User: An exposed phenylalanine marks a site on my target, a clostridial cell wall hydrolase SleB domain-containing protein.

Target: MLPGQVLRVTADKILPVNEEELRLIARVINAEARGESFIGKVAVGAVIVNRLRHPAFPKTVREVIFQCTNGIYEFTPVADGSINLEPDEDAFRAAELAVRGVDPTNGALFFYNPQTARDQWIRTLPVTVAIGNHVFAVNTVTNI

Starting minibinder: MLTRREVVRKLRRIYKREKKKMKKENGGKLDKDQWLELEEYVFLKMIEEFEKNGLPEGGVYKILQKIMNQ

Folding the sequences together gives this model.
Amino acid sequence: MLPGQVLRVTADKILPVNEEELRLIARVINAEARGESFIGKVAVGAVIVNRLRHPAFPKTVREVIFQCTNGIYEFTPVADGSINLEPDEDAFRAAELAVRGVDPTNGALFFYNPQTARDQWIRTLPVTVAIGNHVFAVNTVTNI
Amino acid sequence: MLTRREVVRKLRRIYKREKKKMKKENGGKLDKDQWLELEEYVFLKMIEEFEKNGLPEGGVYKILQKIMNQ
Repeated sequence: MLPGQVLRVTADKILPVNEEELRLIARVINAEARGESFIGKVAVGAVIVNRLRHPAFPKTVREVIFQCTNGIYEFTPVADGSINLEPDEDAFRAAELAVRGVDPTNGALFFYNPQTARDQWIRTLPVTVAIGNHVFAVNTVTNI
Repeated sequence: MLTRREVVRKLRRIYKREKKKMKKENGGKLDKDQWLELEEYVFLKMIEEFEKNGLPEGGVYKILQKIMNQ
């Protein structure tokens, strides 16, 4: 089995990514979950993976991460440039688990910090779990 | 192959053993960072055991919290 390739028969939950895609996921985790526990970092990675597998979202890692709607990026680190910082080892480890299908969020498609989030719509979504400073949520209209 | 209940029981023994070991190494108590290290350790063991035994990973965070008496 080649690096970056996964066995599809056993791994409907495994996301096949190349090294550049894995690094990009790790960069988002590093920027979004600095100061969070290791499980909180895996949870952020799991949201990216869940979006990739959901028909309402783009199909590539880059498109999901750089998604911009009405001038607003889905991931703030894209807008403020913190996505360009090198990820630490924990962010890489968390990305690796997330792409293997490890999901502590129970299928969440959204997350936010309830202390700082200004979007009232996201606060109405069904919460699946709270981990550290983040709340993880689904959208029942788009659930598979 | 172990059942989900058998894996959870195994993980609780692993948690108790590692907690005792870490407390002994750290003067009888753990600080916040050491509790997070223990949490990470048990989480990784849970993922390993679930994969080894072919168990679905739904609800793993809630299971972890129950193991650690959260």

Expert: Every structure here is modelled, and every verdict on binding is a prediction drawn from those models, not a measurement. Each round mutates the binder, starting from the running best.

User: Do L36E, E57T and G58K push affinity up or down? Helical L36 grazes target S37, while loop residues E57 and G58 skim the target's loops.

Expert: Up, by prediction, and all three carry forward. T57 hydrogen-bonds to target D12 and the G101 backbone. Losing a negative charge near D12 may help, though no mutation is isolated.

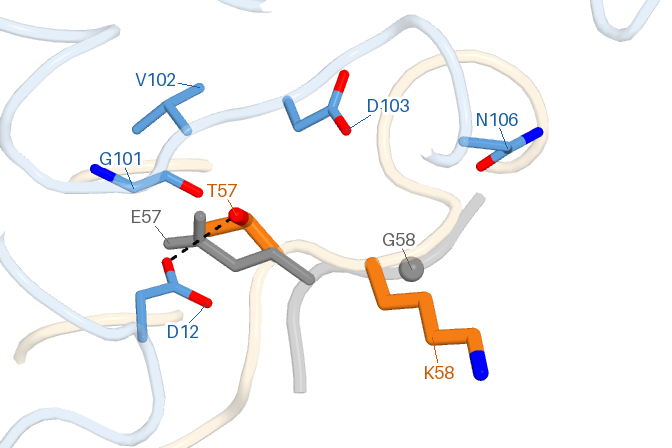
E57T and G58K near target D12 and G101, with old side chains gray, new ones orange and target residues blue. In every panel, a dashed line is a polar contact in that particular model; the discussion ignores those that don't recur across predictions.

User: What happens with F43I? F43, on helix 2, rests against target F38 and I39.

Expert: Predicted affinity falls. I43 meets target F38 and L97, the binder shifts, and T57 loses target D12. Isoleucine probably cannot fill the ring's space.

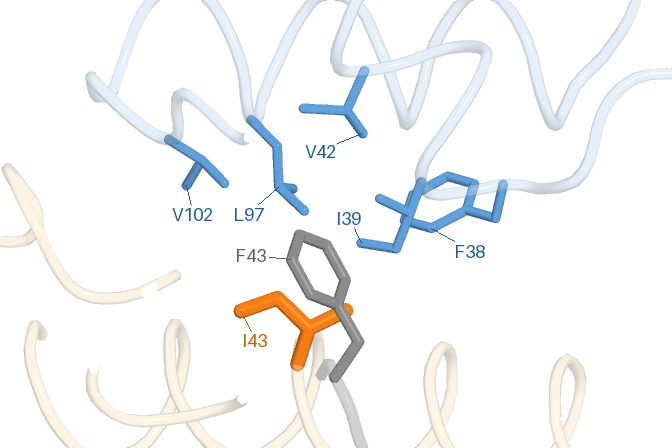
F43I beside target F38, I39 and L97.

User: Assess whether F43K, P56K and K62P damage binding. F43 contacts target F38 and I39, P56 meets target A11, and K62 has no steady partner.

Expert: They do; predicted binding suffers badly. No reliable pose emerges. Burying a charge or putting proline in helix 3 could be responsible.

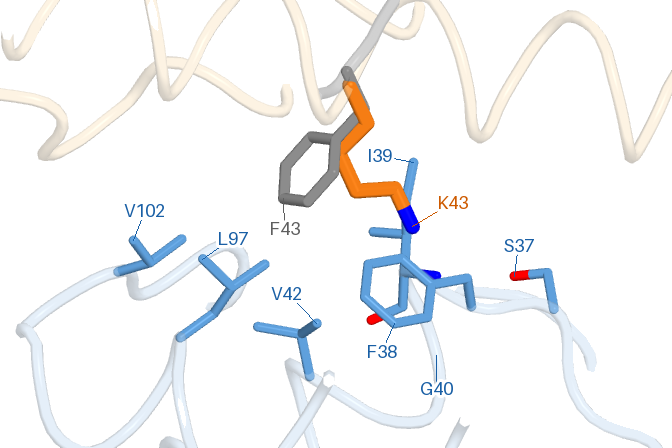
F43K laid onto the earlier pose, near target F38 and I39.

User: Would E36Y, P56W, T57R and G59L be an upgrade? The originals touch target S37, A11, D12 and N106, respectively.

Expert: No, a large predicted downgrade. The binder shifts, and positions 57 and 59 lose their hydrogen bonds, suggesting this loop accommodates so much bulk poorly.

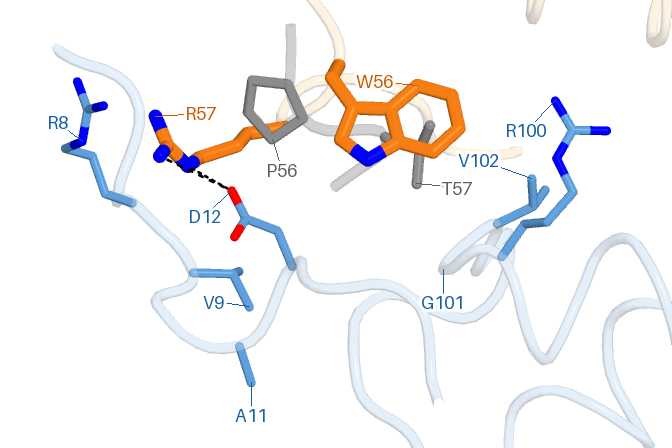
T57R and P56W near target A11, D12 and G101.

User: Which way do E40Q, Y61F and L64N move affinity? E40 forms a salt bridge with target R93, Y61 lies against target I39, P104, V129 and I131, and L64 grazes target I39.

Expert: Sharply down, in the model. F61 keeps the ring's contacts, but the salt bridge and G59's bond to target N106 disappear. Polar N64 might also destabilize helix 3.

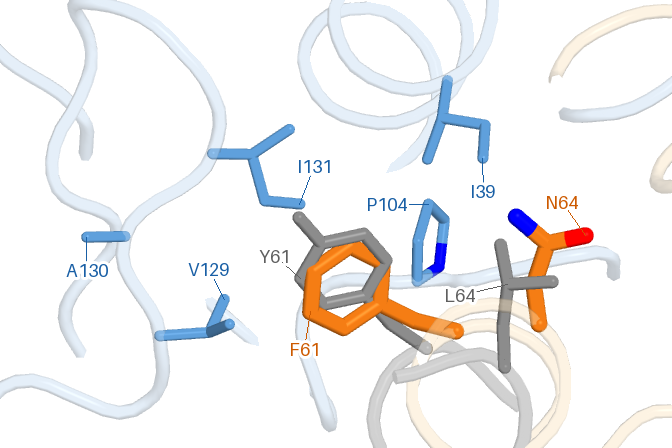
Y61F and L64N near target I39, P104 and I131.

User: What happens with E39S, E40Y and L44Y? E39 leans on target I39, and E40 and L44 on target F38.

Expert: Predicted affinity falls steeply, with no dependable pose. Two tyrosines may crowd target F38.

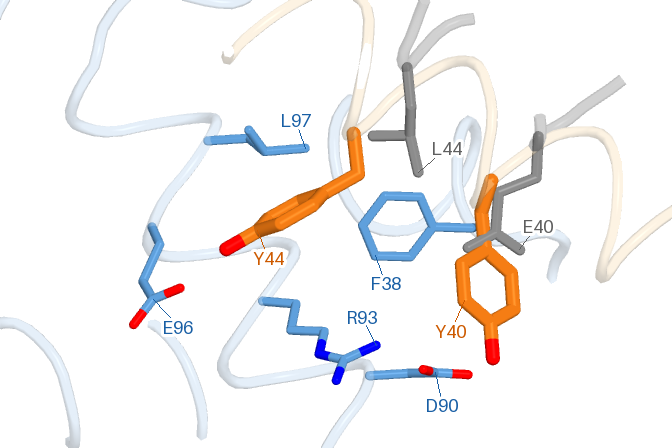
E40Y and L44Y near target F38 and R93.

User: Does F43L, replacing the ring against target F38 and I39, damage binding?

Expert: It does; modelled binding suffers greatly. L43 contacts target L97 instead, and in the shifted pose T57 loses target D12. Hydrophobicity alone seems insufficient.

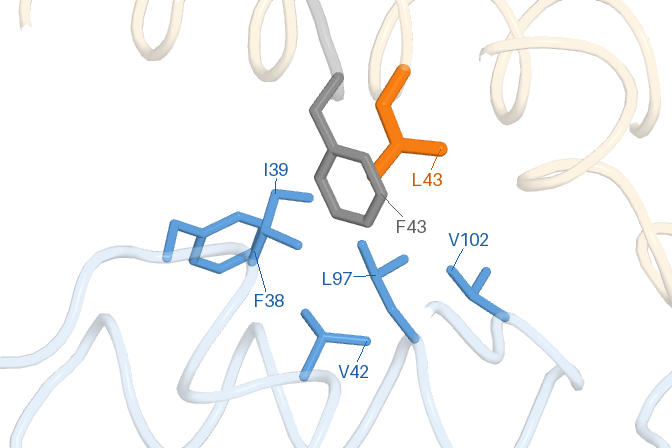
F43L among target F38, I39 and L97.

User: Suppose someone swaps in E39A, I47L, G54A and P56L. E39 contacts target I39, I47 target V102, and P56 target A11, which G54 brushes. An upgrade?

Expert: No, a major predicted downgrade. The binder has no convincing placement, so contacts cannot identify the cause.

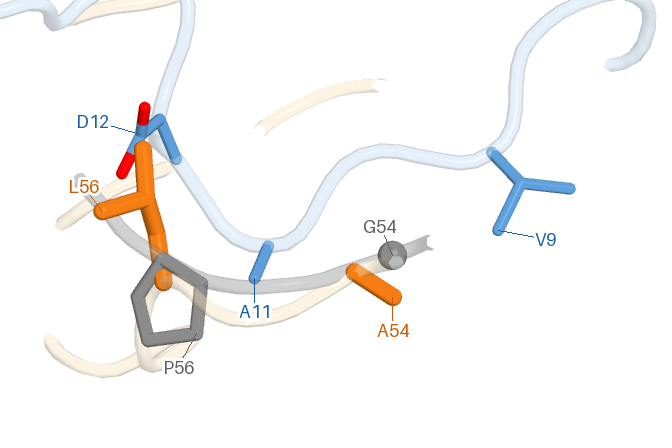
P56L and G54A laid onto the earlier pose, near target V9, A11 and D12.

User: Does G59E push affinity up or down? G59's backbone hydrogen-bonds to target N106.

Expert: Neither direction, the prediction suggests, so glycine stays. E59 loses that bond, which apparently contributes little.

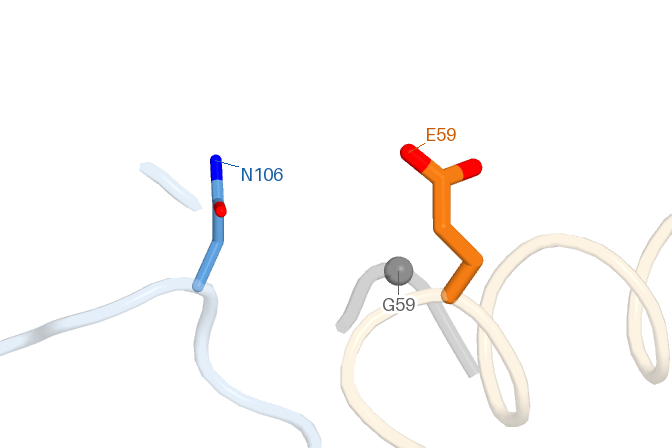
G59E near target N106.

User: What happens when E39Q alters the residue against target I39?

Expert: Computed affinity holds steady, and E39 stays. Glutamine makes the same contact, so the side chain's shape probably matters more than its charge.

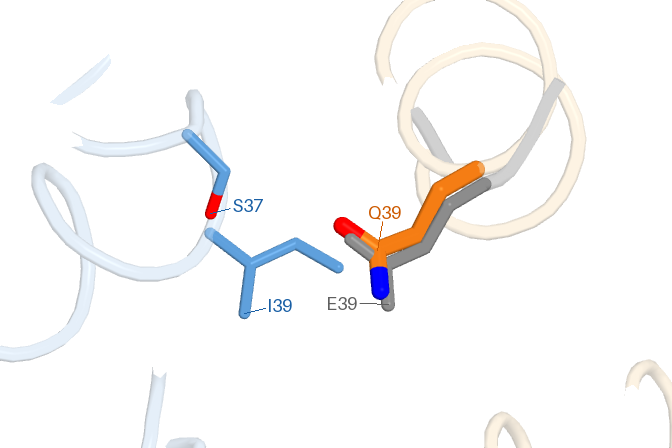
E39Q beside target S37 and I39.

User: Assess whether V7S, R17K, K32R and K62Q do damage. None of the originals consistently touches the target.

Expert: They don't; predicted binding is stable, though none is kept. Q62 brushes target N106, while G59's bond to it disappears. The others remain off the interface.

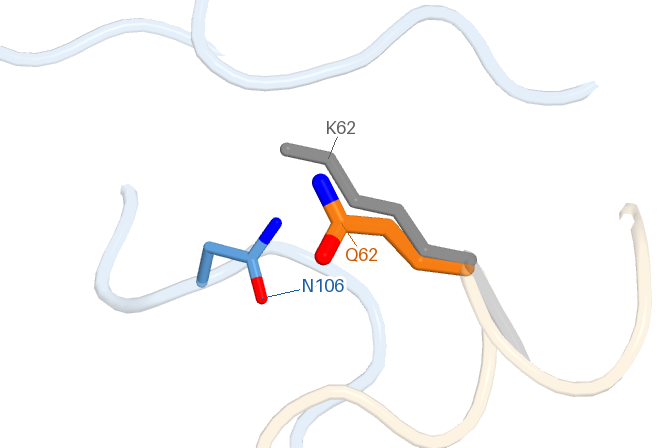
K62Q near target N106.

User: Would E36L, G54W, L55D and V60L be an upgrade? E36 grazes target S37, G54 and L55 skim target A11, and V60 contacts target P104.

Expert: No, a steep modelled downgrade. W54 settles against target V9, but T57 loses target D12. A rearranged loop may cost more than the new contact supplies.

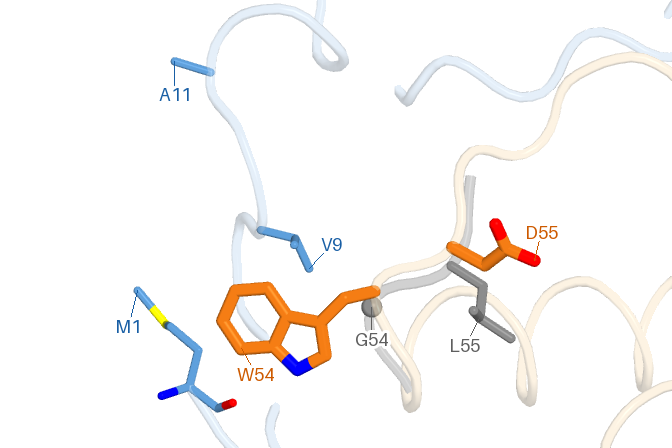
G54W and L55D near target V9 and A11.

User: Does E40D move affinity up or down? E40 touches target F38 and pairs with target R93, close to the target's acidic D90.

Expert: Up, by prediction, giving a new running best. D40 gives up the salt bridge, contacts target S37 and F38, and hydrogen-bonds to the backbone of target F38 and I39. The shorter carboxylate probably caps the start of that helix, where backbone amides need partners, and avoids repulsion from target D90. G59's bond to target N106 is lost.

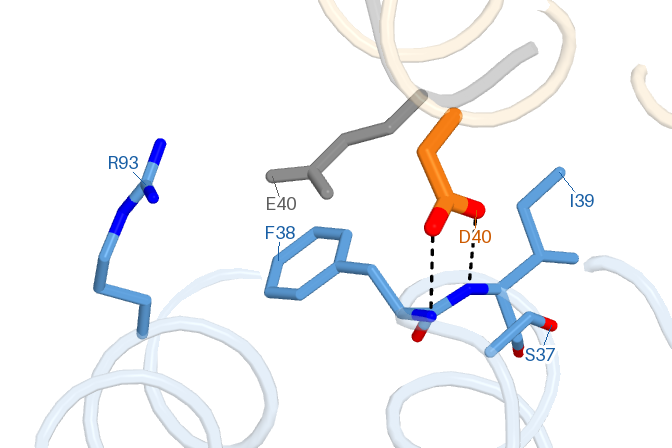
E40D with target S37, F38, I39 and R93.

User: What happens with Y15F, K32R and K62Q, at positions lacking steady target contact?

Expert: Expected affinity holds level, and none is kept. The replacements find no lasting partners either.

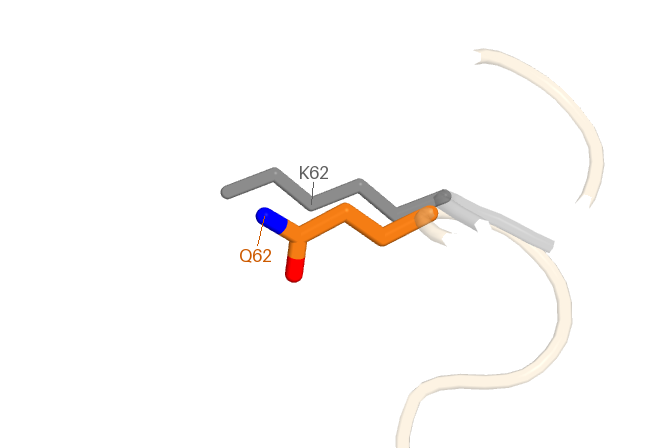
K62Q, with no target residue close enough to draw.

User: Does F43V, at the contact with target F38 and I39, damage binding?

Expert: It does; predicted binding suffers severely, leaving no trustworthy pose. Valine is probably too small to replace the ring.

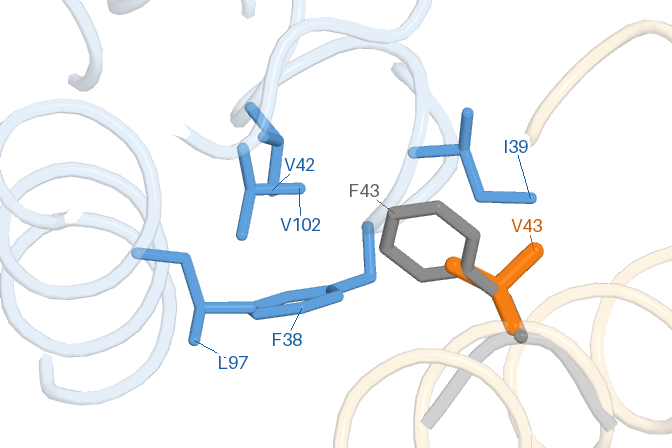
F43V laid onto the earlier pose, near target F38, I39 and V102.

User: Suppose D40L, G54I and P56Q go in. D40 bonds to the target backbone, while G54 and P56 lie by target A11. An upgrade?

Expert: No, a large computed downgrade. I54 gains contact with target V9, but L40 cannot make aspartate's hydrogen bonds, and F43 loses target F38. Those losses plausibly dominate.

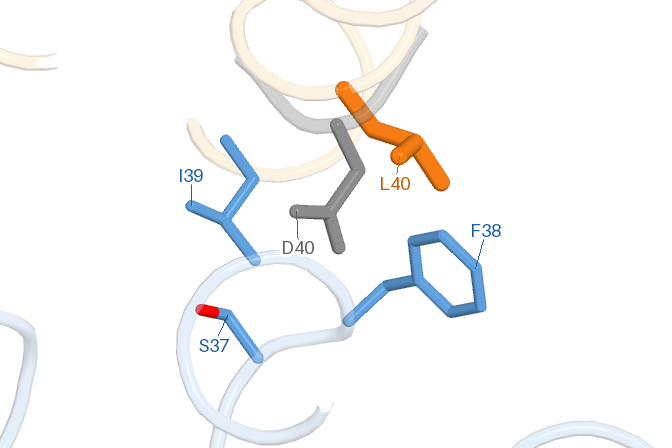
D40L beside target S37, F38 and I39.

User: Which way do L11M, E37D, G59N and K62Q push affinity? Of the originals, only G59 grazes the target, at N106.

Expert: Up, in the model, and all four join the running best. Q62 hydrogen-bonds to target N106 and the backbone of target D103 and P104, while K58 pairs backbone to backbone with target D103. Y61 loses target V129. Glutamine's amide suits this loop, but earlier rounds containing K62Q bring no gain, so it may need help, perhaps from N59.

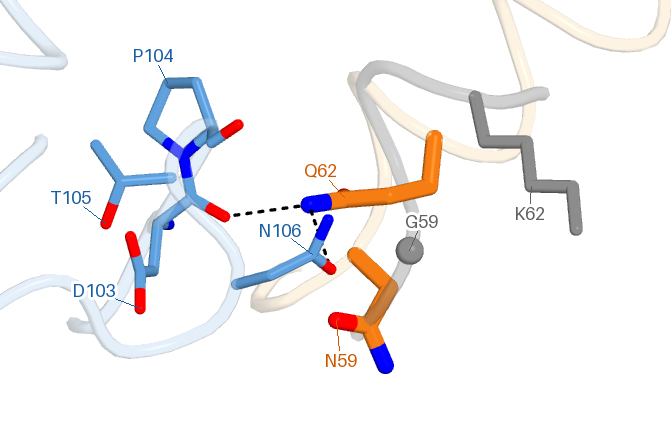
K62Q and G59N near target D103, P104 and N106.

User: What happens with D40I, replacing the residue bonded to the backbone of target F38 and I39?

Expert: Predicted affinity falls sharply. I40 touches both residues but makes no hydrogen bonds to them, supporting the idea that capping matters.

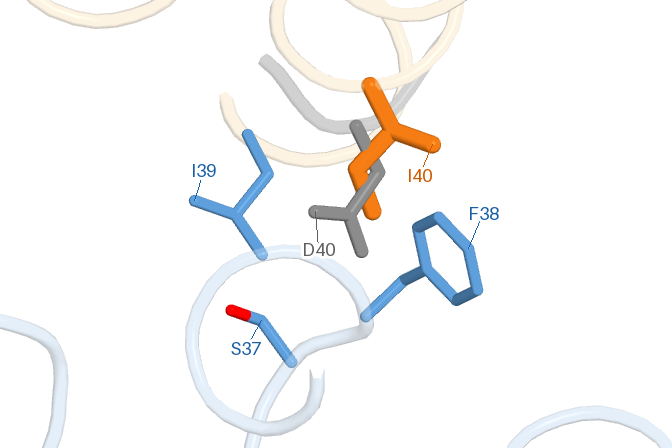
D40I beside target S37, F38 and I39.

User: Assess whether E36K, F43A and T57S damage binding. E36 contacts target S37, F43 target F38, I39 and V102, and T57 target D12.

Expert: They do; modelled binding suffers heavily, with no credible pose. Losing the ring is a likely cause, though the other mutations may contribute.

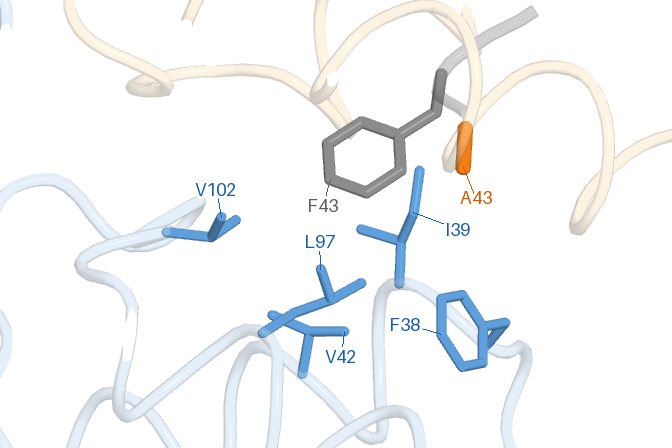
F43A among target F38, I39 and V102.

User: Which design is best overall, and what does this target want?

Expert: The round 17 design, predicted to bind far better than the start, carries L11M, L36E, E37D, E40D, E57T, G58K, G59N and K62Q.

Its sequence: MLTRREVVRKMRRIYKREKKKMKKENGGKLDKDQWEDLEDYVFLKMIEEFEKNGLPTKNVYQILQKIMNQ

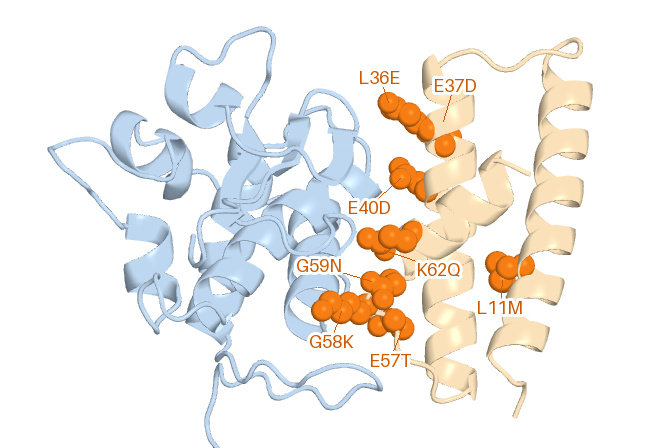
The final complex, with the target pale blue, the binder pale orange and side chains changed from the start as orange spheres.

The predictions favor a hydrophobic center: phenylalanine at binder position 43 against target F38, I39 and V102, flanked by L44 and I47, with Y61's ring on target I39, P104 and I131.

Around it they favor well-placed polar groups: aspartate at 40 for the target helix backbone, threonine at 57 for target D12, and glutamine at 62, alongside N59, for the target loop from D103 to N106. Binder E51 pairs with target R100, and position 39 accepts glutamate or glutamine.

They disfavor aliphatic replacements for F43, hydrophobic residues at 40, and bulky loop changes that cost the bonds to target D12.